Redesigning a minibinder against a response regulator receiver domain

The surface this binder covered was built around a helix with exposed methionine, leucine and isoleucine side chains. A cluster of acidic residues lay at one end, and a loop bearing lysine, proline, phenylalanine and asparagine ran alongside. It belonged to a response regulator receiver domain protein from Bacteriovoracales. All structures and binding effects described here were inferred by computation, and none was measured.

Target sequence: MNILVVDDEKMITDALQLILKNSNNKDKITVSTNGEDAFRRMKETTYDIVVIDINMPEINGLTLVKKIRNEINYTPEILMISGNFTPENVQIASDFNIQYTLAKPFNAQKFLEKIETVKKHLSKVKRAS

Starting binder sequence: QRELEEIEEKLENYQKNREDFRKQFEKFKEAYENGEFDEELARRFLAFASNFLENRFEYRELERKYRRLKEEEEQ

Folding the sequences together gives this model.
């Protein structure tokens, strides 16, 4: 699968990238530390899964989610990461059909469990289609 | 005042640990890129990564608390 990881902290994106590569070395894992770069990459390459930290200080991650759903011509599964799931964040996730969330704090195992859940869903949808 | 000083000391310790985490992460990354990740090294990496993530989230929470307290002191 082709996975894009978006978080403004490079040490986190690098760590998540290696966690994912170690879990399945056939997956292609791309990282981005800002929403503008992430959006550009999504226009250039099709991603199955996009992991987005919505608490990025320089770019509102919720703005990025809206932009993806409005302007990207395919529909990746989005895993939305937040330290604070407010009613507003929950409403936006519902509005933009985001089914997968992960609350901070989390460890490597919790992250992998959530990614595997998304992958299993994608396998079922692909077969049914 | 004393609470702020205690938090500052903890934040300093997290900053020292950050460079150590970076150095160790680079060793894992290099080993992975060189095809040297056997089951034992992968297990060690996942334990390291979990500890790193926990440390980073604890730091960010403490930093947020520190900024709030500094703002209250300045008002």
């Amino acid at each position: 699968m082709n996975i894009l990881v978006v978080d403004d902290e490079k040490m986190i994106t690098d760590a998540l990238q290696l966690i994912l590569k170690n879990s399945n070395n056939k997956d292609k894992i791309t990282v981005s530390t800002n929403g503008e770069d992430a959006f550009r990459r999504m226009k250039e390459t099709t991603y199955d899964i996009v992991v987005i930290d919505i608490n990025m200080p320089e770019i509102n991650g919720l703005t990025l989610v809206k932009k993806i759903r409005n302007e990207i011509n395919y529909t990746p599964e989005i895993l939305m990461i937040s330290g604070n799931f407010t009613p507003e964040n929950v409403q936006i996730a519902s509005d933009f059909n985001i089914q997968y969330t992960l609350a901070k704090p989390f460890n490597a195992q919790k992250f992998l469990e959530k990614i595997e859940t998304v992958k299993k869903h994608l396998s079922k949808v692909k077969r049914a289609s | 005042q004393r609470e702020l000083e205690e938090i500052e000391e903890k934040l300093e310790n997290y900053q020292k640990n950050r460079e150590d985490f970076r150095k160790q992460f680079e060793k894992f990354k290099e080993a992975y890129e060189n095809g040297e990740f056997d089951e034992e090294l992968a297990r060690r990496f996942l334990a390291f990564a979990s500890n790193f993530l926990e440390n980073r989230f604890e730091y960010r929470e403490l930093e947020r608390k520190y900024r709030r307290l500094k703002e209250e002191e300045e008002q």

The 75-residue minibinder had two helices joined by a loop. Its first helix lay along the target from Met11 to Lys21, while its second also reached target Glu9 and the stretch from Lys104 to Ala108. Each variant was made from the best design so far, the incumbent, and compared with it.

The Phe52Ile substitution in the second helix increased the binder's predicted affinity. Phenylalanine had touched target Met11, Ile12 and Ala15, whereas isoleucine touched only Met11. However, binder Phe25 now reached target Met11, Leu46 reached target Ala108 and Leu53 reached target Ile12, although Phe57 lost target Phe106. The smaller side chain may have let its neighbours settle closer. This variant became the incumbent.

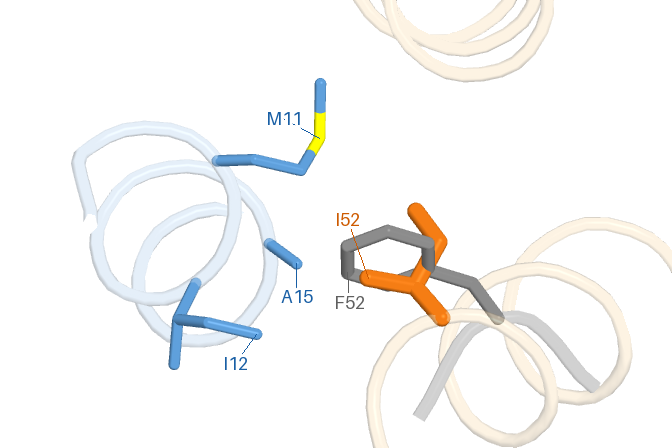
Phe52Ile beside target Met11, Ile12 and Ala15, with the old side chain in gray, the new one in orange and target residues in blue. The close-ups each come from a single predicted structure, whose polar contacts are dashed; only those that persist from model to model count as bonds in the text.

For Tyr32Trp/Tyr66Arg, the calculation gave far weaker binding. In the first helix, tryptophan still rested against target Leu18, Lys21 and Asn22, but lacked tyrosine's hydrogen bond to the Lys21 backbone. The salt bridge from binder Arg22 to target Asp14 also disappeared. Position 66, in the second helix, had no lasting target contact either way, which made position 32 the likelier cause, though this pair alone could not establish that.

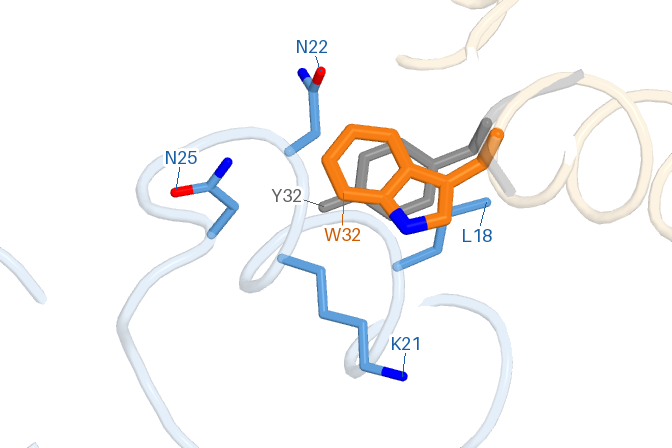
Tyr32Trp with target Leu18, Lys21, Asn22 and Asn25.

Checked in silico, Phe57Tyr looked like a wash. Both rings reached from the second helix to target Lys104 and Pro105, and the added hydroxyl gained no new partner. The incumbent kept phenylalanine.

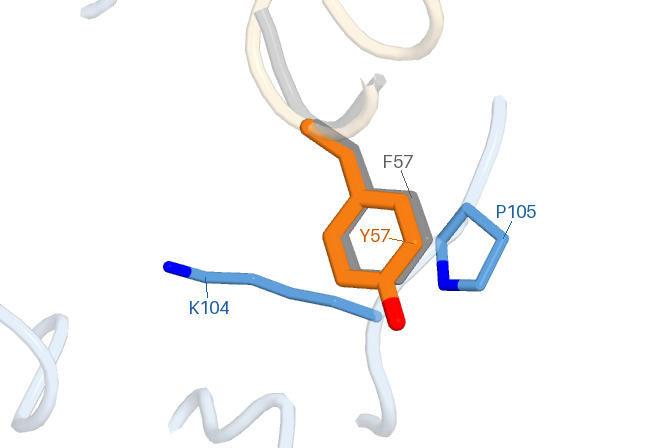
Phe57Tyr next to target Lys104 and Pro105.

The binder with Arg56Gln was expected to bind far less avidly than the incumbent. This second-helix arginine had formed salt bridges with target Asp7, Glu9 and Asp53 and leaned on Ile12, despite the positive Lys104 nearby. Glutamine touched Glu9 and Ile12 but, being shorter and neutral, could not pair with the acidic cluster, which probably explained the drop. Binder Leu53 also lost target Leu16.

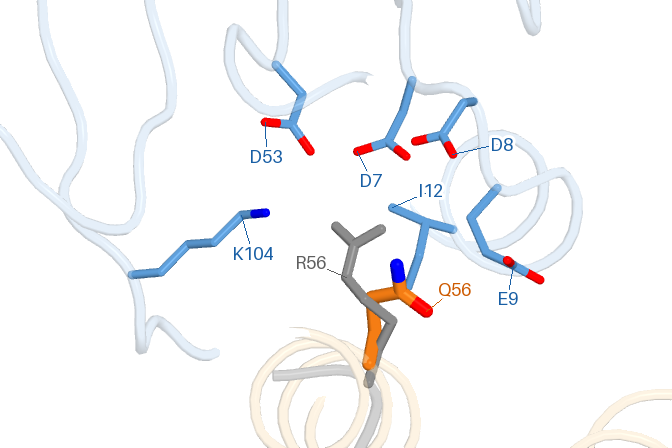
Arg56Gln among target Asp7, Asp8, Glu9, Ile12, Asp53 and Lys104.

In the model, Lys29Ile appeared to leave the binder much worse at binding. Both side chains only grazed target Leu18 from the first helix, so the local contacts explained little. Elsewhere, binder Arg22 lost its salt bridge to target Asp14 and Phe25 lost target Met11, while Arg56 added packing against target Glu9. The cost may have been indirect.

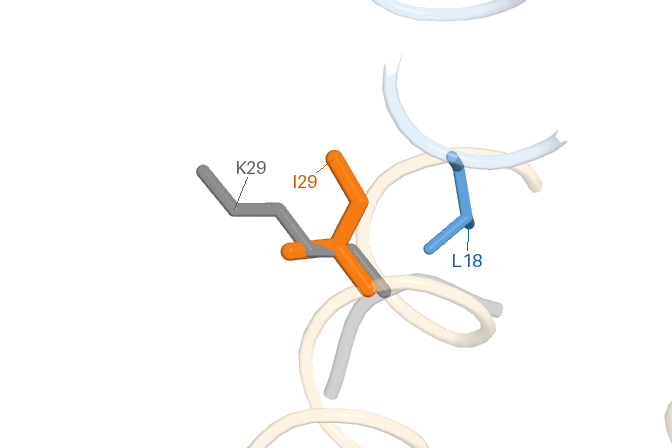
Lys29Ile near target Leu18.

On its own, Tyr32Trp sharply decreased predicted affinity. Tryptophan kept target Leu18 and Lys21 but lost Asn22 and the hydrogen bond to the Lys21 backbone. This substitution was therefore enough to cause a large loss without Tyr66Arg. The bond vanished in both variants, suggesting that a bigger ring could not replace a well-placed hydroxyl.

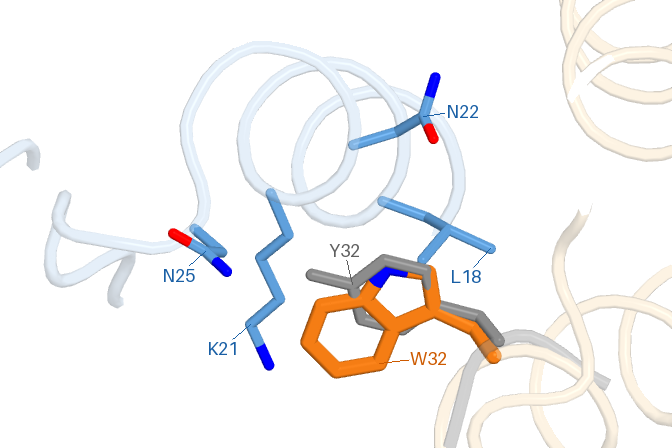
Tyr32Trp beside target Leu18, Lys21, Asn22 and Asn25.

Computed binding for Leu46Phe/Leu53Arg was far weaker. In the second helix, Leu46 had fitted against target Ile19 and Ala108, and Leu53 against target Ile12, Leu16, Phe106 and Asn107. The variant could not be placed reliably on the target, so its contacts were unknown. Extra bulk at position 46 or a charge in the largely hydrophobic site of position 53 could each have been responsible.

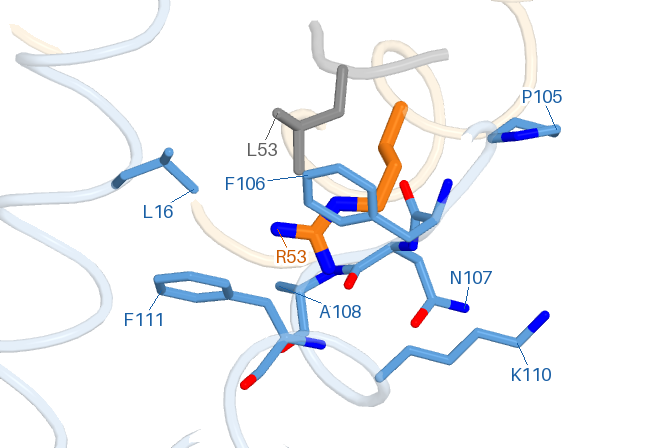
Leu53Arg, with the variant overlaid on the earlier design's pose, near target Leu16, Pro105, Phe106, Asn107 and Ala108.

Ser50Asn looked like a major downgrade in silico. Asparagine preserved this second-helix serine's contact with target Asn107 and its hydrogen bond to the Ala108 backbone. Its neighbours fared worse: Leu46 lost target Ala108, and Leu53 lost target Ile12 and Leu16. The larger side chain may have propped the helix away from the surface.

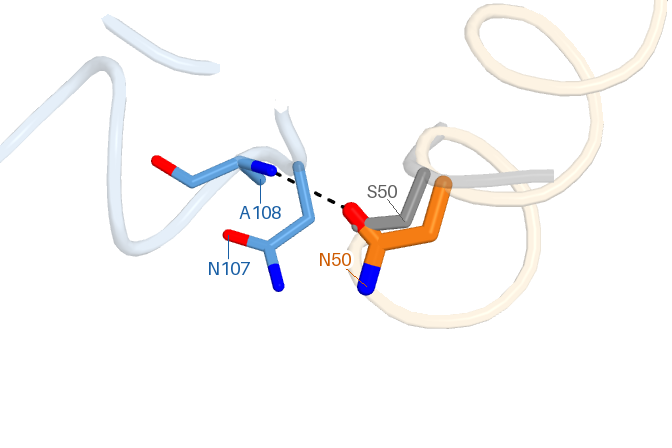
Ser50Asn with target Asn107 and Ala108.

With Lys29Ile/Phe57Tyr, the binder was predicted to bind much less avidly than the incumbent. Both positions kept their contacts, but binder Arg22 lost target Met11 and its Asp14 salt bridge. Phe25 also lost Met11, which binder Arg18 now touched. Given the single substitutions, Lys29Ile was the probable cause, and tyrosine did not rescue it.

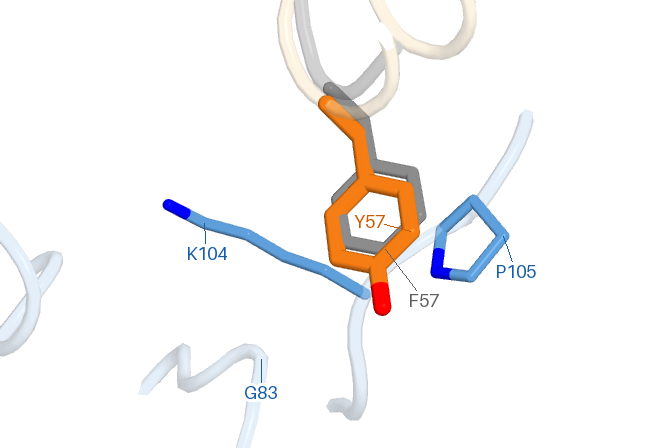
Phe57Tyr beside target Gly83, Lys104 and Pro105.

As modelled, Ser50Glu left the binder far worse at binding. No trustworthy arrangement of the complex emerged, so the fate of serine's contacts with target Asn107 and Ala108 was uncertain. Since neutral asparagine had also done badly, limited room seemed a simpler explanation than charge alone.

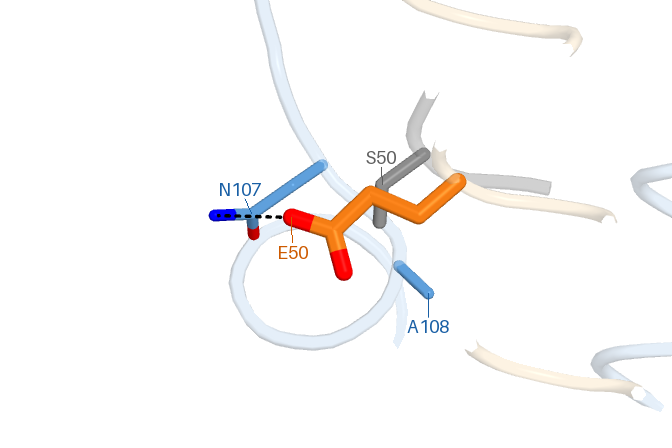
Ser50Glu near target Asn107 and Ala108.

The Arg56Glu substitution greatly decreased predicted affinity. The salt bridges to target Asp7, Glu9 and Asp53 gave way to a negative charge beside Glu9, with packing on Met11 and Ile12. Binder Arg60 picked up target Asp7 and Phe57 gained target Ile12 and Phe106, but binder Phe25, Leu46 and Leu53 all lost some packing. As with glutamine, removing the positive charge from the acidic cluster was the likely problem.

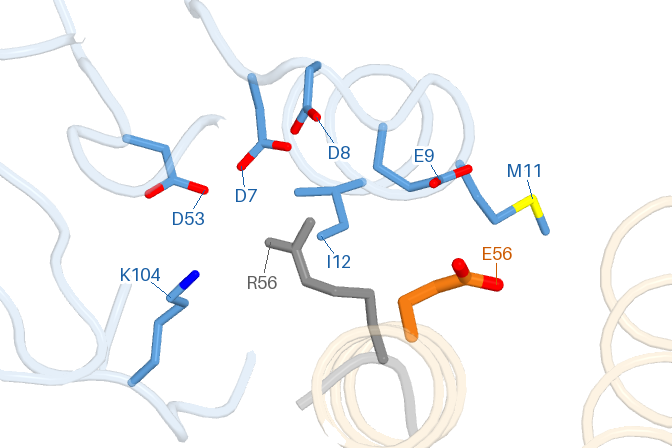
Arg56Glu among target Asp7, Asp8, Glu9, Met11, Ile12, Asp53 and Lys104.

The calculation for Leu46Trp/Arg56Lys gave much weaker binding, with no dependable placement of the binder. Tryptophan may have been too large for leucine's place against target Ile19 and Ala108. Lysine kept the positive charge but lacked arginine's broad guanidinium group, which can engage several carboxylates. Neither substitution was tried alone, so their effects could not be separated.

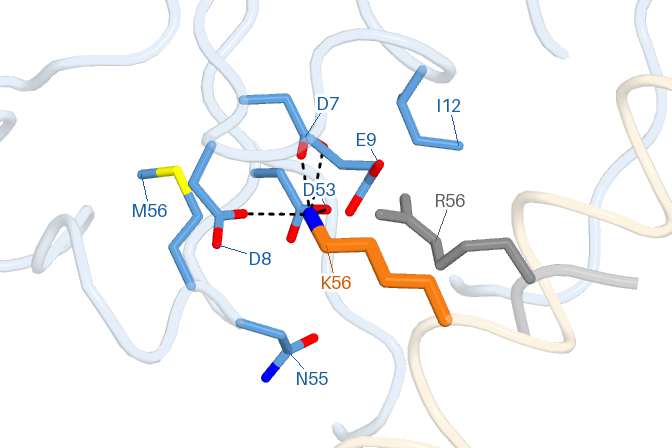
Arg56Lys with target Asp7, Asp8, Glu9, Ile12 and Asp53.

In silico, Phe25Tyr came out about even. The first-helix ring kept target Met11, Asp14 and Leu18, gave up Ala15 and gained a hydrogen bond to the Asp14 backbone. The gain and loss may have cancelled, and the substitution was not carried forward.

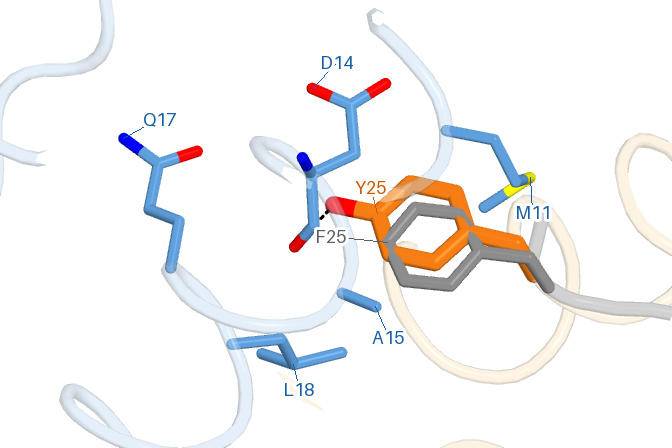
Phe25Tyr beside target Met11, Asp14, Ala15, Gln17 and Leu18.

The binder with Lys29Arg was expected to bind about as avidly as the incumbent. Where lysine had only brushed target Leu18, arginine formed a salt bridge with Asp14. It also approached the positive target Lys10, while binder Glu26 came near the negative Asp14. Those repulsions may have offset the attraction, and lysine stayed.

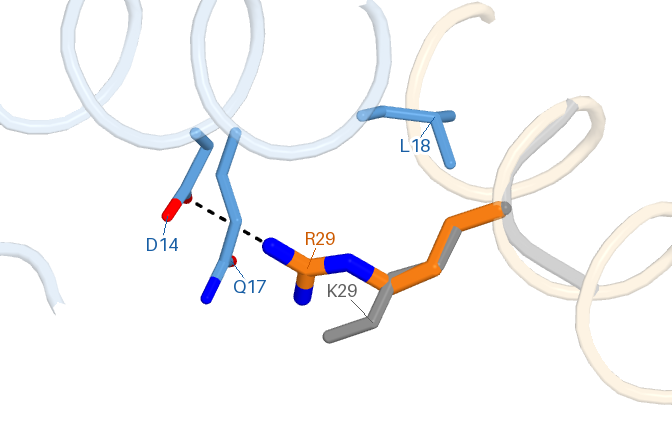
Lys29Arg near target Asp14, Gln17 and Leu18.

In the model, Leu53Tyr appeared to make the binder far worse at binding. Leucine had nestled among target Ile12, Leu16, Phe106 and Asn107, but the binder shifted and tyrosine met only Lys104. Binder Glu54 gained target Pro105, while the first helix lost its salt bridge to Asp14, Phe25's contact with Leu18 and Tyr32's hydrogen bond to Lys21. The site apparently could not accommodate a large ring with a polar tip.

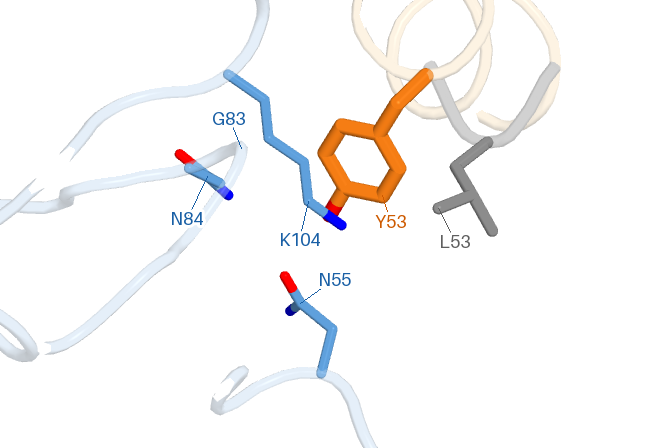
Leu53Tyr, with the old binder overlaid on the new pose, near target Asn55, Gly83, Asn84 and Lys104.

Together, Arg22Lys/Phe25Leu increased predicted affinity. In the first helix, Lys22 kept target Met11 but not the Asp14 salt bridge, and Leu25 kept target Met11, Asp14 and Ala15 but not Leu18. Binder Phe21 newly reached Met11, while Glu26 and Lys29 approached like charges on target Asp14 and Lys10, respectively. Smaller side chains may have fitted better around Met11, but the contacts did not clearly explain the gain, and neither substitution could be credited alone. This variant, still carrying Phe52Ile, became the incumbent.

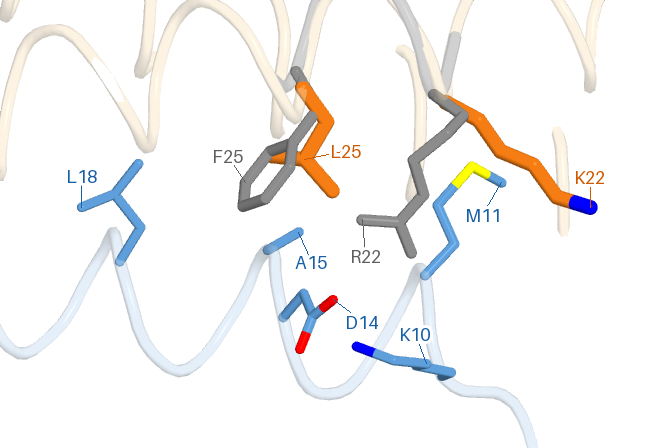
Arg22Lys/Phe25Leu with target Lys10, Met11, Asp14, Ala15 and Leu18.

Computed binding for Leu11Met, in the binder's first helix, was essentially unaltered. Neither side chain made lasting contact with the target, and leucine was retained.

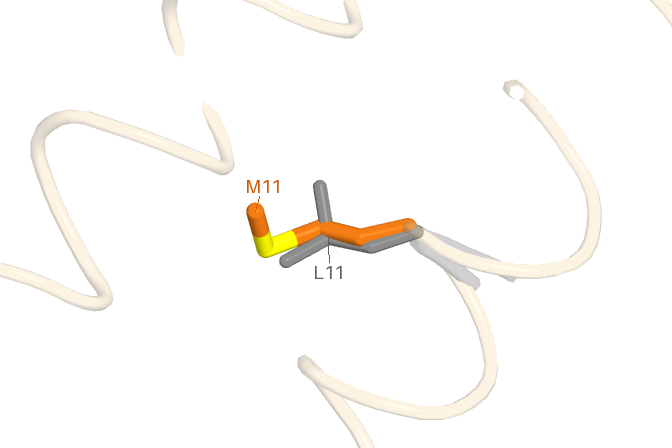
Binder Leu11Met, with no target residue close enough to draw.

Checked in silico, Phe37Tyr looked like a large downgrade. This loop residue still touched target Asn22, and binder Phe45 gained target Ala15 while Arg56 added a salt bridge to target Asp8. However, binder Tyr32 lost its hydrogen bond to the target's Lys21 backbone. That echoed Tyr32Trp and may have outweighed the gains.

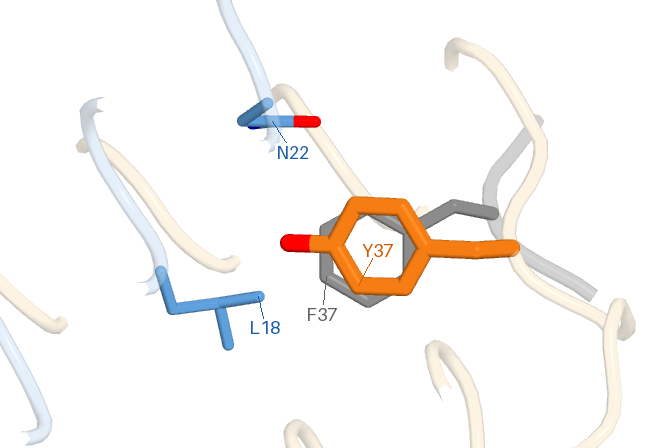
Phe37Tyr beside target Leu18 and Asn22.

With Phe57Tyr added to the updated incumbent, the binder was expected to bind about as avidly as without it. The ring again lay against target Lys104 and Pro105 regardless of the hydroxyl, and the substitution was not kept.

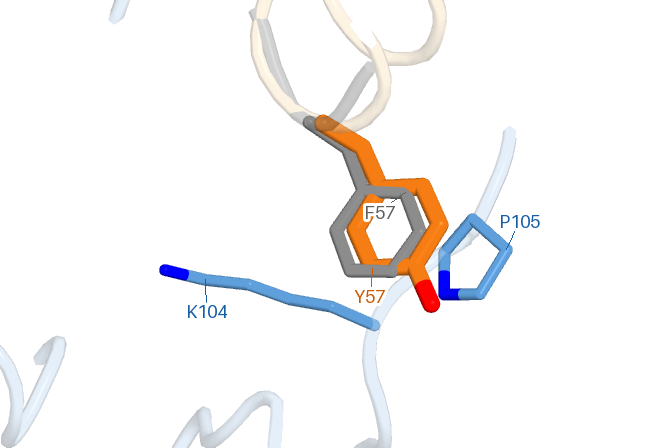
Phe57Tyr with target Lys104 and Pro105.

The best design overall was Arg22Lys/Phe25Leu/Phe52Ile. It was predicted to bind far better than the starting design, and its interface was modelled with confidence.

Final binder sequence: QRELEEIEEKLENYQKNREDFKKQLEKFKEAYENGEFDEELARRFLAFASNILENRFEYRELERKYRRLKEEEEQ

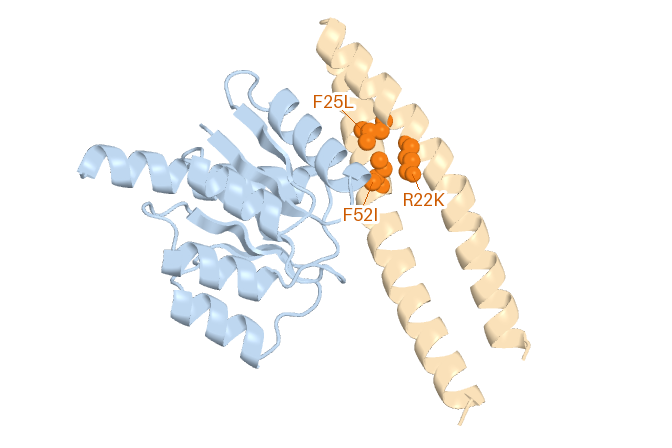
The final complex, with the target in pale blue, the binder in pale orange and side chains that differ from the start as orange spheres.

Against this target, the predictions favored a hydrophobic centre made of moderately sized side chains. Around target Met11, that meant isoleucine at binder position 52 and leucine at 25 together with lysine at 22. Binder Phe45, Leu46 and Ala49 covered target Ile19, while Leu53 fitted among target Ile12, Leu16 and Phe106. Tyrosine at 53 was strongly disfavored, as were both pairs that put an aromatic residue at 46.

Around that centre, the predictions favored arginine at 56 for the target's acidic cluster, a small serine at 50 for its Ala108 backbone, and tyrosine at 32 for its Lys21 backbone, with phenylalanine kept at 37. Position 29 accepted lysine or arginine, and 57 accepted phenylalanine or tyrosine. The changes to avoid, by these predictions, were removing the positive charge at 29 or 56, enlarging position 50, and anything that cost Tyr32 its hydrogen bond.